Nanobody design against S-adenosylmethionine decarboxylase proenzyme

An isoleucine, flanked by a threonine and a tyrosine on a short helix, is the landmark of this site on S-adenosylmethionine decarboxylase proenzyme from the Microgenomates group. Nearby lie a proline-containing loop and a second, polar helix. The binder is a 125-residue nanobody, numbered sequentially along its chain. Nothing here is measured: all structures and binding effects are computational predictions.

Target sequence, possibly one domain of the protein: MEPLRYHIIIDVNDVGDKELNDGPALSTFLNTLPGMIGMKVLNPPVVIEGVPENPGITGFVIIDFSHISIHTFTIYKKAMVDIFSCKKYSQEEALQAVLKHFNADRSKAKIKEVSWGL

Starting nanobody: EVQLVESGGGLVQPGGSLRLSCAASGFTFSSAYMAWFRQAPGKEREGVSGIFIYSGLTYYADSVKGRFTISSDNAKNTVYLQMNSLRPEDTAVYYCARLEYVEDDSGRLERYLYWGKGTLVTVSS

Modelled complex:
């Protein structure tokens, strides 16, 4: 039996500079999002500030069923969320949590379910 | 027409200070991301510091953190780089840049835009 993969990508557009670069808030969000989708944090999130060539922040958290990453492109006013899990989760709950964190409405977001391993 | 004019370079001893200025024109300064880059002889151009003019949010290369400070004066359309505790490895031509990011067909962000002519900083005893 092949392992199941539930992988979504969420792009949030027109996000403010403050929301895109608040490292402490992103760390808190990565600590809380897994519980909202039925997962447990296995290691505290890592959040790293980008370089002048690519301003933004990158956060990563290891969860009991794989991982979540968030990357922000501040110049492009965009946040990119990657939720990879071998356990099924509610895409809608994940999307609503992401929208709330970035102070964005649904019209600013795109969500795709990704099939890979091709 | 975008114009970026750097000034303030010169010869300074190790441990010294310099302040670079970049006068900008030809674009909406208040909404820009402005940056300083540098290029030492035989090396590639590297990012030093950047500032979002609107929000004041700043970024620094690890090699200059705690020594360099980027700032701006929106009324004068000018960006500054205060360089303290200078070291010989800071010797380079310093360029002011206005960065734009353009997404290509593959989804890659292209980091490029307008450069000034540069101002030479030499740190030597």
């Amino acid at each position: 039996m092949e392992p199941l993969r539930y992988h979504i990508i969420i792009d949030v557009n027109d996000v403010g500079d403050k929301e895109l670069n608040d490292g402490p808030a992103l760390s808190t969000f990565l600590n809380t999002l897994p519980g909202m989708i039925g997962m447990k944090v296995l290691n505290p999130p890592v959040v790293i500030e980008g370089v002048p060539e690519n301003p933004g922040i990158t956060g990563f958290v290891i969860i009991d069923f794989s991982h979540i990453s968030i990357h922000t492109f501040t110049i492009y006013k965009k946040a990119m969320v990657d939720i990879f899990s071998c356990k099924k989760y509610s895409q809608e709950e994940a999307l609503q949590a992401v929208l709330k964190h970035f102070n964005a409405d649904r019209s600013k977001a795109k969500i795709k379910e990704v099939s890979w391993g091709l | 027409e975008v114009q970026l004019v750097e000034s303030g370079g010169g010869l300074v001893q190790p441990g010294g200070s310099l302040r670079l200025s970049c006068a900008a024109s030809g674009f909406t300064f208040s909404s820009a991301y402005m940056a300083w880059f540098r290029q030492a002889p035989g090396k590639e151009r590297e990012g030093v510091s950047g500032i979002f003019i609107y929000s004041g949010l700043t970024y620094y290369a690890d090699s200059v953190k705690g020594r360099f400070t980027i700032s701006s004066d929106n009324a004068k359309n000018t960006v500054y780089l205060q360089m303290n505790s200078l070291r010989p490895e800071d010797t380079a031509v310093y360029y002011c840049a206005r960065l734009e990011y353009v997404e290509d067909d593959s989804g890659r962000l292209e980091r490029y835009l307008y450069w000034g002519k540069g101002t030479l900083v030499t740190v030597s005893s």

In the starting model, the nanobody's Tyr33, Phe52 and Tyr101 gather around that isoleucine, target Ile75. Framework residues Phe37 and Gly47 meet Glu53 in the target loop, while CDR2 reaches Asp17 and Asn21 on the polar helix. Each mutant is compared with its parent, the best design up to that point. All edits are in the nanobody.

A quick pass on Y33R predicts much weaker binding. In the parent, Tyr33 of CDR1 hydrogen-bonds to the backbone of target Pro52 and lies against Pro55 and Ile75. The mutant cannot be placed reliably, so its contacts are unknown. A flexible, charged arginine is probably a poor substitute for a ring between nonpolar side chains. The parent stays.

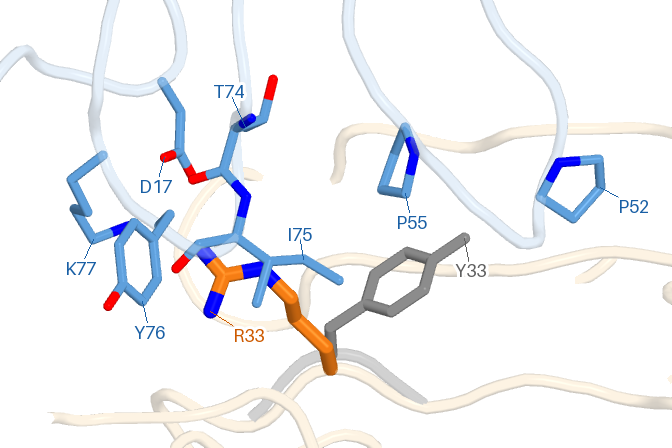
Y33R laid onto the parent's pose near Pro52, Pro55 and Ile75, with the old side chain gray, the new one orange and target residues blue. Only one of the repeated predictions is pictured each time, with dashes for its possible hydrogen bonds; the text counts only contacts that most of the models share.

The predicted effect of S55N on target engagement is about neutral. Ser55 in CDR2 touches target Asp17 and hydrogen-bonds to it. Asparagine keeps the bond with less surrounding contact, which suggests that either small donor serves this carboxylate. Serine is retained.

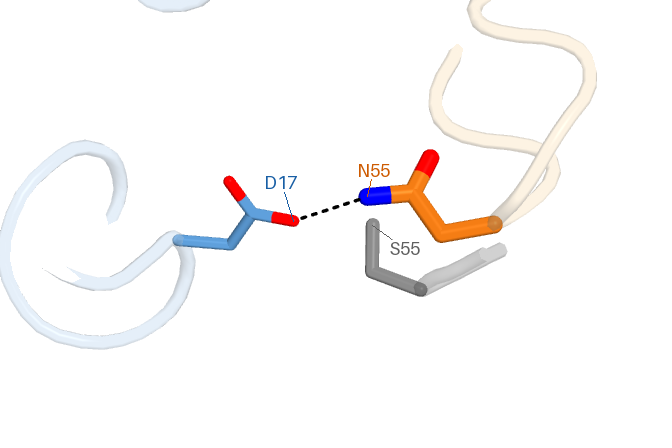
S55N beside target Asp17.

The computed verdict on E103T is reduced binding. Glu103 in CDR3 rests against target Tyr76 and hydrogen-bonds to it, whereas the shorter threonine makes no lasting contact and presumably lacks the reach. A new hydrogen bond from the nanobody's Tyr59 to target Thr74 does not appear to compensate. The edit is dropped.

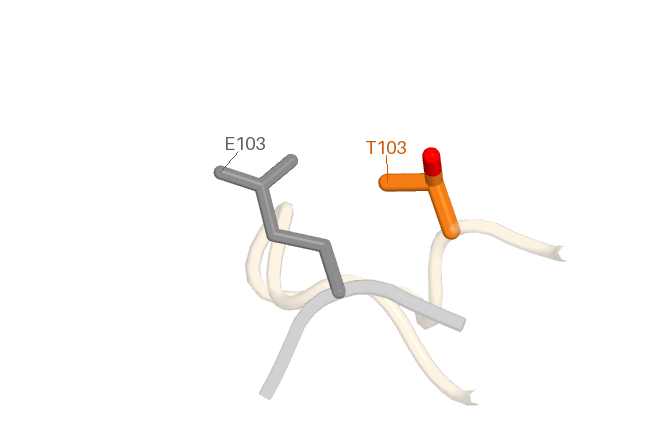
E103T with the parent laid onto the mutant's pose and no target residue near enough to draw.

Y33V seems, in the model, to hurt binding badly. No dependable pose emerges. Valine is nonpolar, but it has neither the length to span target Pro55 and Ile75 nor a hydroxyl for the Pro52 backbone, so hydrophobicity alone is apparently not enough. Tyr33 stays.

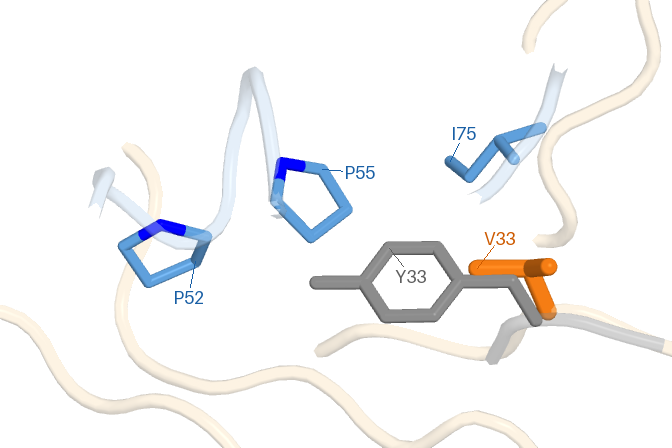
Y33V laid onto the parent's pose beside target Pro52, Pro55 and Ile75.

With Y59F, predicted engagement improves on the parent. Tyr59 in CDR2 hydrogen-bonds to target Asn21 and the Gly56 backbone, and touches Glu49, Pro52, Pro55 and Gly56. Phenylalanine keeps only the contact with Pro55 and Gly56, so the contacts alone do not explain the gain. Possibly the hydroxyl's bonds do not repay the cost of removing it from water. This mutant becomes the parent.

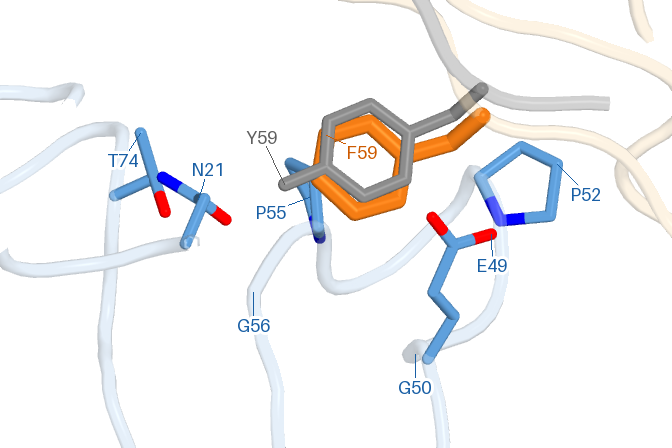
Y59F among target Asn21, Glu49, Pro52, Pro55 and Gly56.

The modelled verdict on L57Y, E110L and R111L together is improved binding. In CDR2, Leu57 touches only target Asn21, while tyrosine extends along the helix to Lys18. In CDR3, Arg111 by now only grazes target Glu53, and its replacement leucine settles against Ile75. Neither side chain at 110 holds a contact. The nanobody's Phe59 also picks up Asn21, and its Lys65 loses a salt bridge to Glu49. Wider coverage of the helix and of Ile75 is a plausible cause, though no single edit can be credited. All three carry forward.

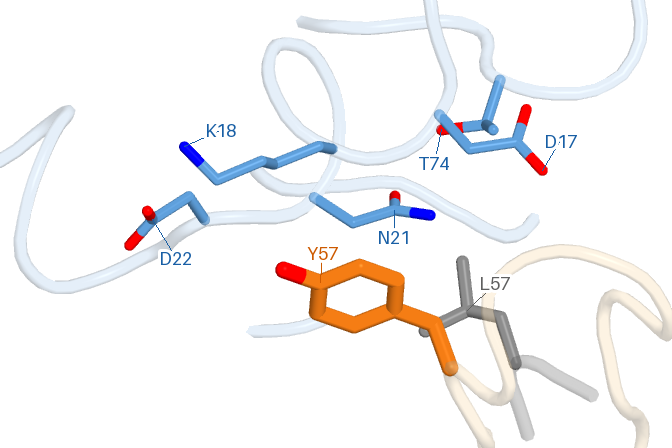
L57Y beside target Asp17, Lys18 and Asn21.

On a quick pass, Y101P is predicted to help binding. Proline in CDR3 touches target Ile75 and Tyr76, just as tyrosine does, and the nanobody's Leu109 gains contact with Lys78. A compact nonpolar residue may cover this spot while letting the rest of the loop sit more comfortably. Pro101 joins the parent.

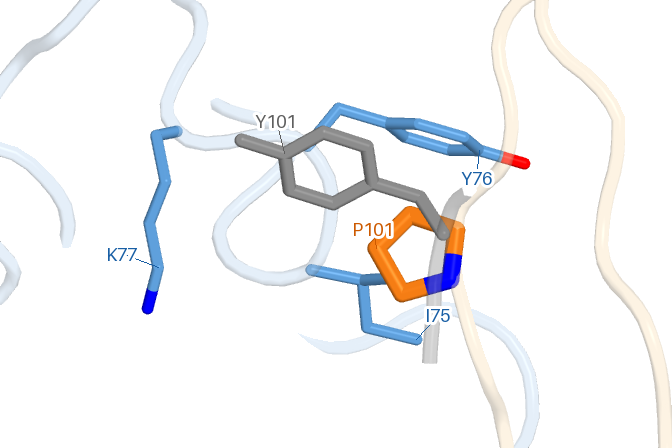
Y101P next to target Ile75, Tyr76 and Lys77.

The computed effect of Y57S is weaker engagement than the parent's. Tyr57 now lies across target Asp17, Lys18 and Asn21, but serine reaches only Asn21. The loss suggests that a broad side chain is useful along this helix. Tyrosine is kept.

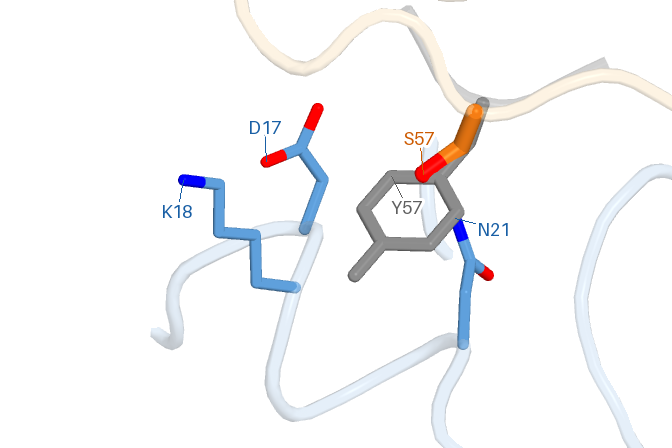
Y57S facing target Asp17, Lys18 and Asn21.

The predicted verdict on Y33S is greatly reduced binding. Serine has a hydroxyl, yet it holds none of tyrosine's contacts with target Pro52, Pro55 and Ile75. Other nanobody residues readjust: Phe59 and Ala61 meet Pro52 and Lys65 regains Glu49, while Tyr57 leaves Lys18 and Phe59 leaves Gly56. The hydroxyl seems useful only with a ring to carry it into place. The parent is unchanged.

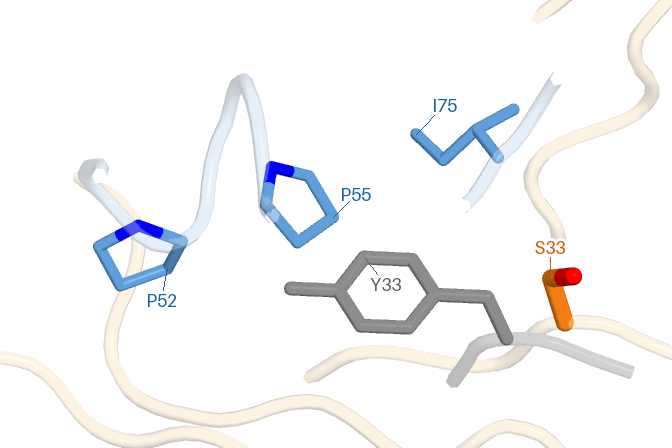
Y33S near target Pro52, Pro55 and Ile75.

L110D looks binding-neutral in the model. Leucine and aspartate both merely brush target Tyr76. Tolerance of such different side chains suggests that this CDR3 position contributes little, and that the earlier three-edit gain owes more to positions 57 or 111. Leu110 remains.

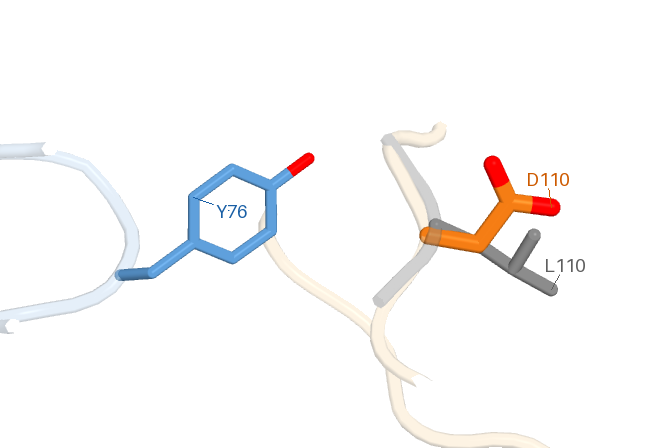
L110D near target Tyr76.

With Y33Q, P101I and L111P combined, predicted engagement falls far below the parent's. All three original residues touch target Ile75, and the mutant yields no trustworthy pose. Losing Tyr33 could be enough, given the single edits there, but the two CDR3 edits cannot be judged separately. None is kept.

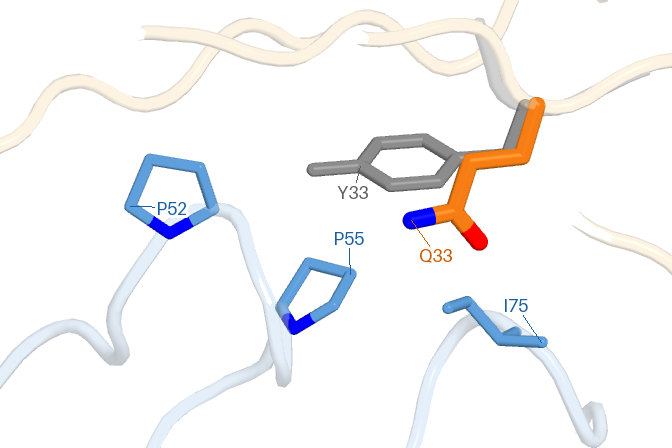
Y33Q laid onto the parent's pose by target Pro52, Pro55 and Ile75.

The computed verdict on Y33I, Y57L and F59Y is sharply reduced binding. Ile33 still touches target Ile75 but loses Pro55 and the bond to Pro52. Leu57 keeps Asp17 and Asn21 without Lys18, and Tyr59 meets Pro52 and Pro55 while leaving Asn21 and Gly56. The nanobody shifts as a whole, drawing its Phe37 off Glu53 and its Leu99 off Ile75. The mutant both removes Tyr33 and reverses two adopted edits, so the cost cannot be apportioned. The parent stands.

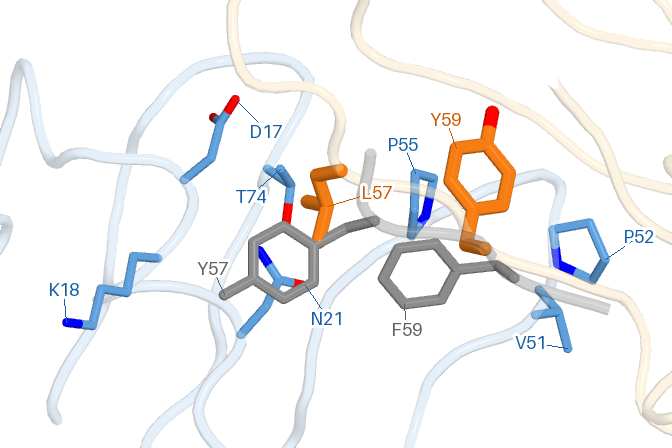
F59Y and Y57L near target Asp17, Lys18, Asn21, Pro52 and Pro55.

A quick pass on Y57R predicts weaker binding. Arginine keeps target Asn21 and forms a salt bridge with Glu49, but gives up Asp17 and Lys18, and the nanobody's Ser55 loses its close fit against Asp17. As with serine, leaving the helix uncovered seems costly, and a new charge pair does not make up for it. The edit is discarded.

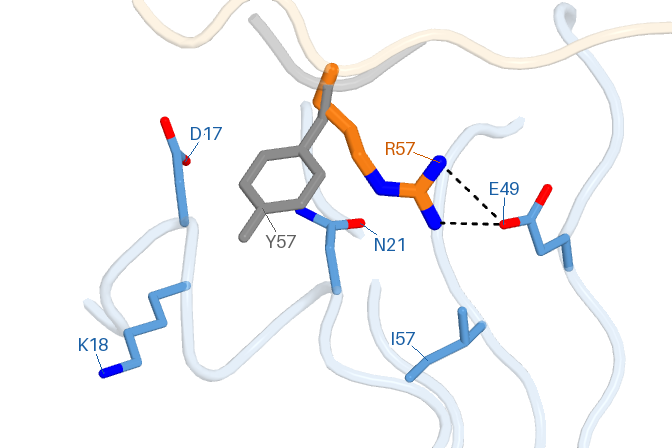
Y57R among target Asp17, Lys18, Asn21 and Glu49.

The modelled effect of F52Y, F59P and L111I is engagement far below the parent's. Phe52 in CDR2 lies against target Pro55, Thr74 and Ile75. Tyrosine keeps Thr74 but trades the others for Asp17 and a hydrogen bond to Lys77. Pro59 touches only Pro52, and the nanobody's Tyr57 leaves Asp17 and Lys18 for Pro55 and the Gly56 backbone. In CDR3, Ile111 keeps Ile75 and adds Tyr76, while Leu109 loses Lys78. The rearrangement of CDR2 is the likelier cause, although no edit is isolated. All three are dropped.

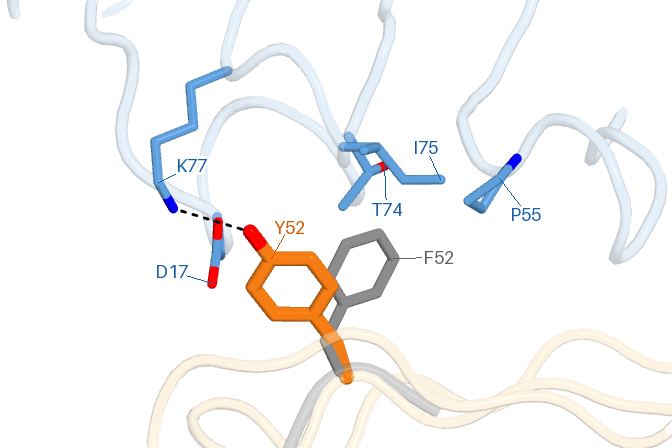
F52Y among target Asp17, Pro55, Thr74, Ile75 and Lys77.

The predicted verdict on P101V is essentially unchanged binding. Valine touches target Ile75 and Tyr76 as proline does, although the nanobody's Leu109 loses Lys78 and its Leu111 loses Ile75. This suggests that compact nonpolar shape matters more here than proline's rigid backbone. Proline stays.

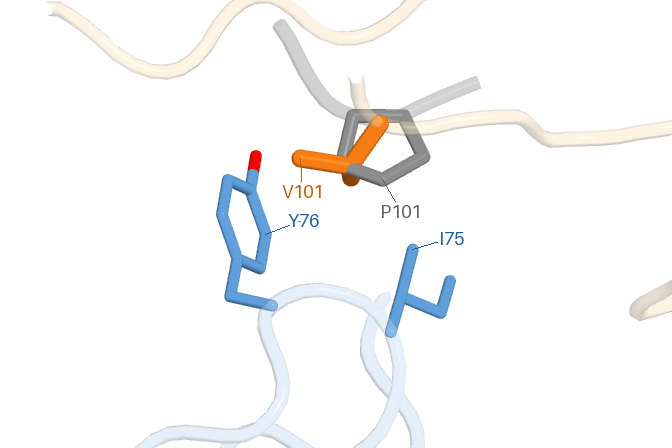
P101V beside target Ile75 and Tyr76.

The best design overall carries L57Y, Y59F, Y101P, E110L and R111L. It is predicted to bind far better than the starting nanobody, and its interface is modelled with confidence.

Final nanobody: EVQLVESGGGLVQPGGSLRLSCAASGFTFSSAYMAWFRQAPGKEREGVSGIFIYSGYTFYADSVKGRFTISSDNAKNTVYLQMNSLRPEDTAVYYCARLEPVEDDSGRLLLYLYWGKGTLVTVSS

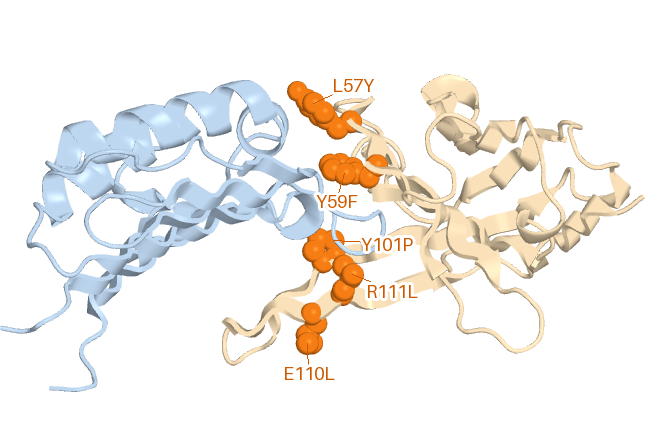
The final complex, with the target pale blue, the nanobody pale orange and side chains that differ from the start shown as orange spheres.

For this target, the predictions favor a nonpolar surround for Ile75 and Pro55, anchored by the nanobody's Tyr33. Its ring touches both residues while it hydrogen-bonds to the Pro52 backbone, and every mutant lacking it fares far worse. Phe52, Leu99 and Leu111 add to the cover on Ile75, though none is tested alone. Position 101 suits a compact nonpolar residue, proline or valine, against Ile75 and Tyr76. Position 59 prefers phenylalanine to tyrosine over Pro55 and Gly56.

Along the target's polar helix, the models favor a broad ring at nanobody position 57 spanning Asp17, Lys18 and Asn21, with a small hydrogen-bond donor at 55. Phe37 and Gly47 hold target Glu53, Leu109 meets Tyr76 and Lys78, and position 110 accepts leucine or aspartate. Glu103 is worth keeping over threonine, although its contact with Tyr76 does not persist in the final model. The predictions argue against replacing Tyr33, against serine or arginine at 57, and against giving up close surface contact for an extra hydrogen bond or salt bridge.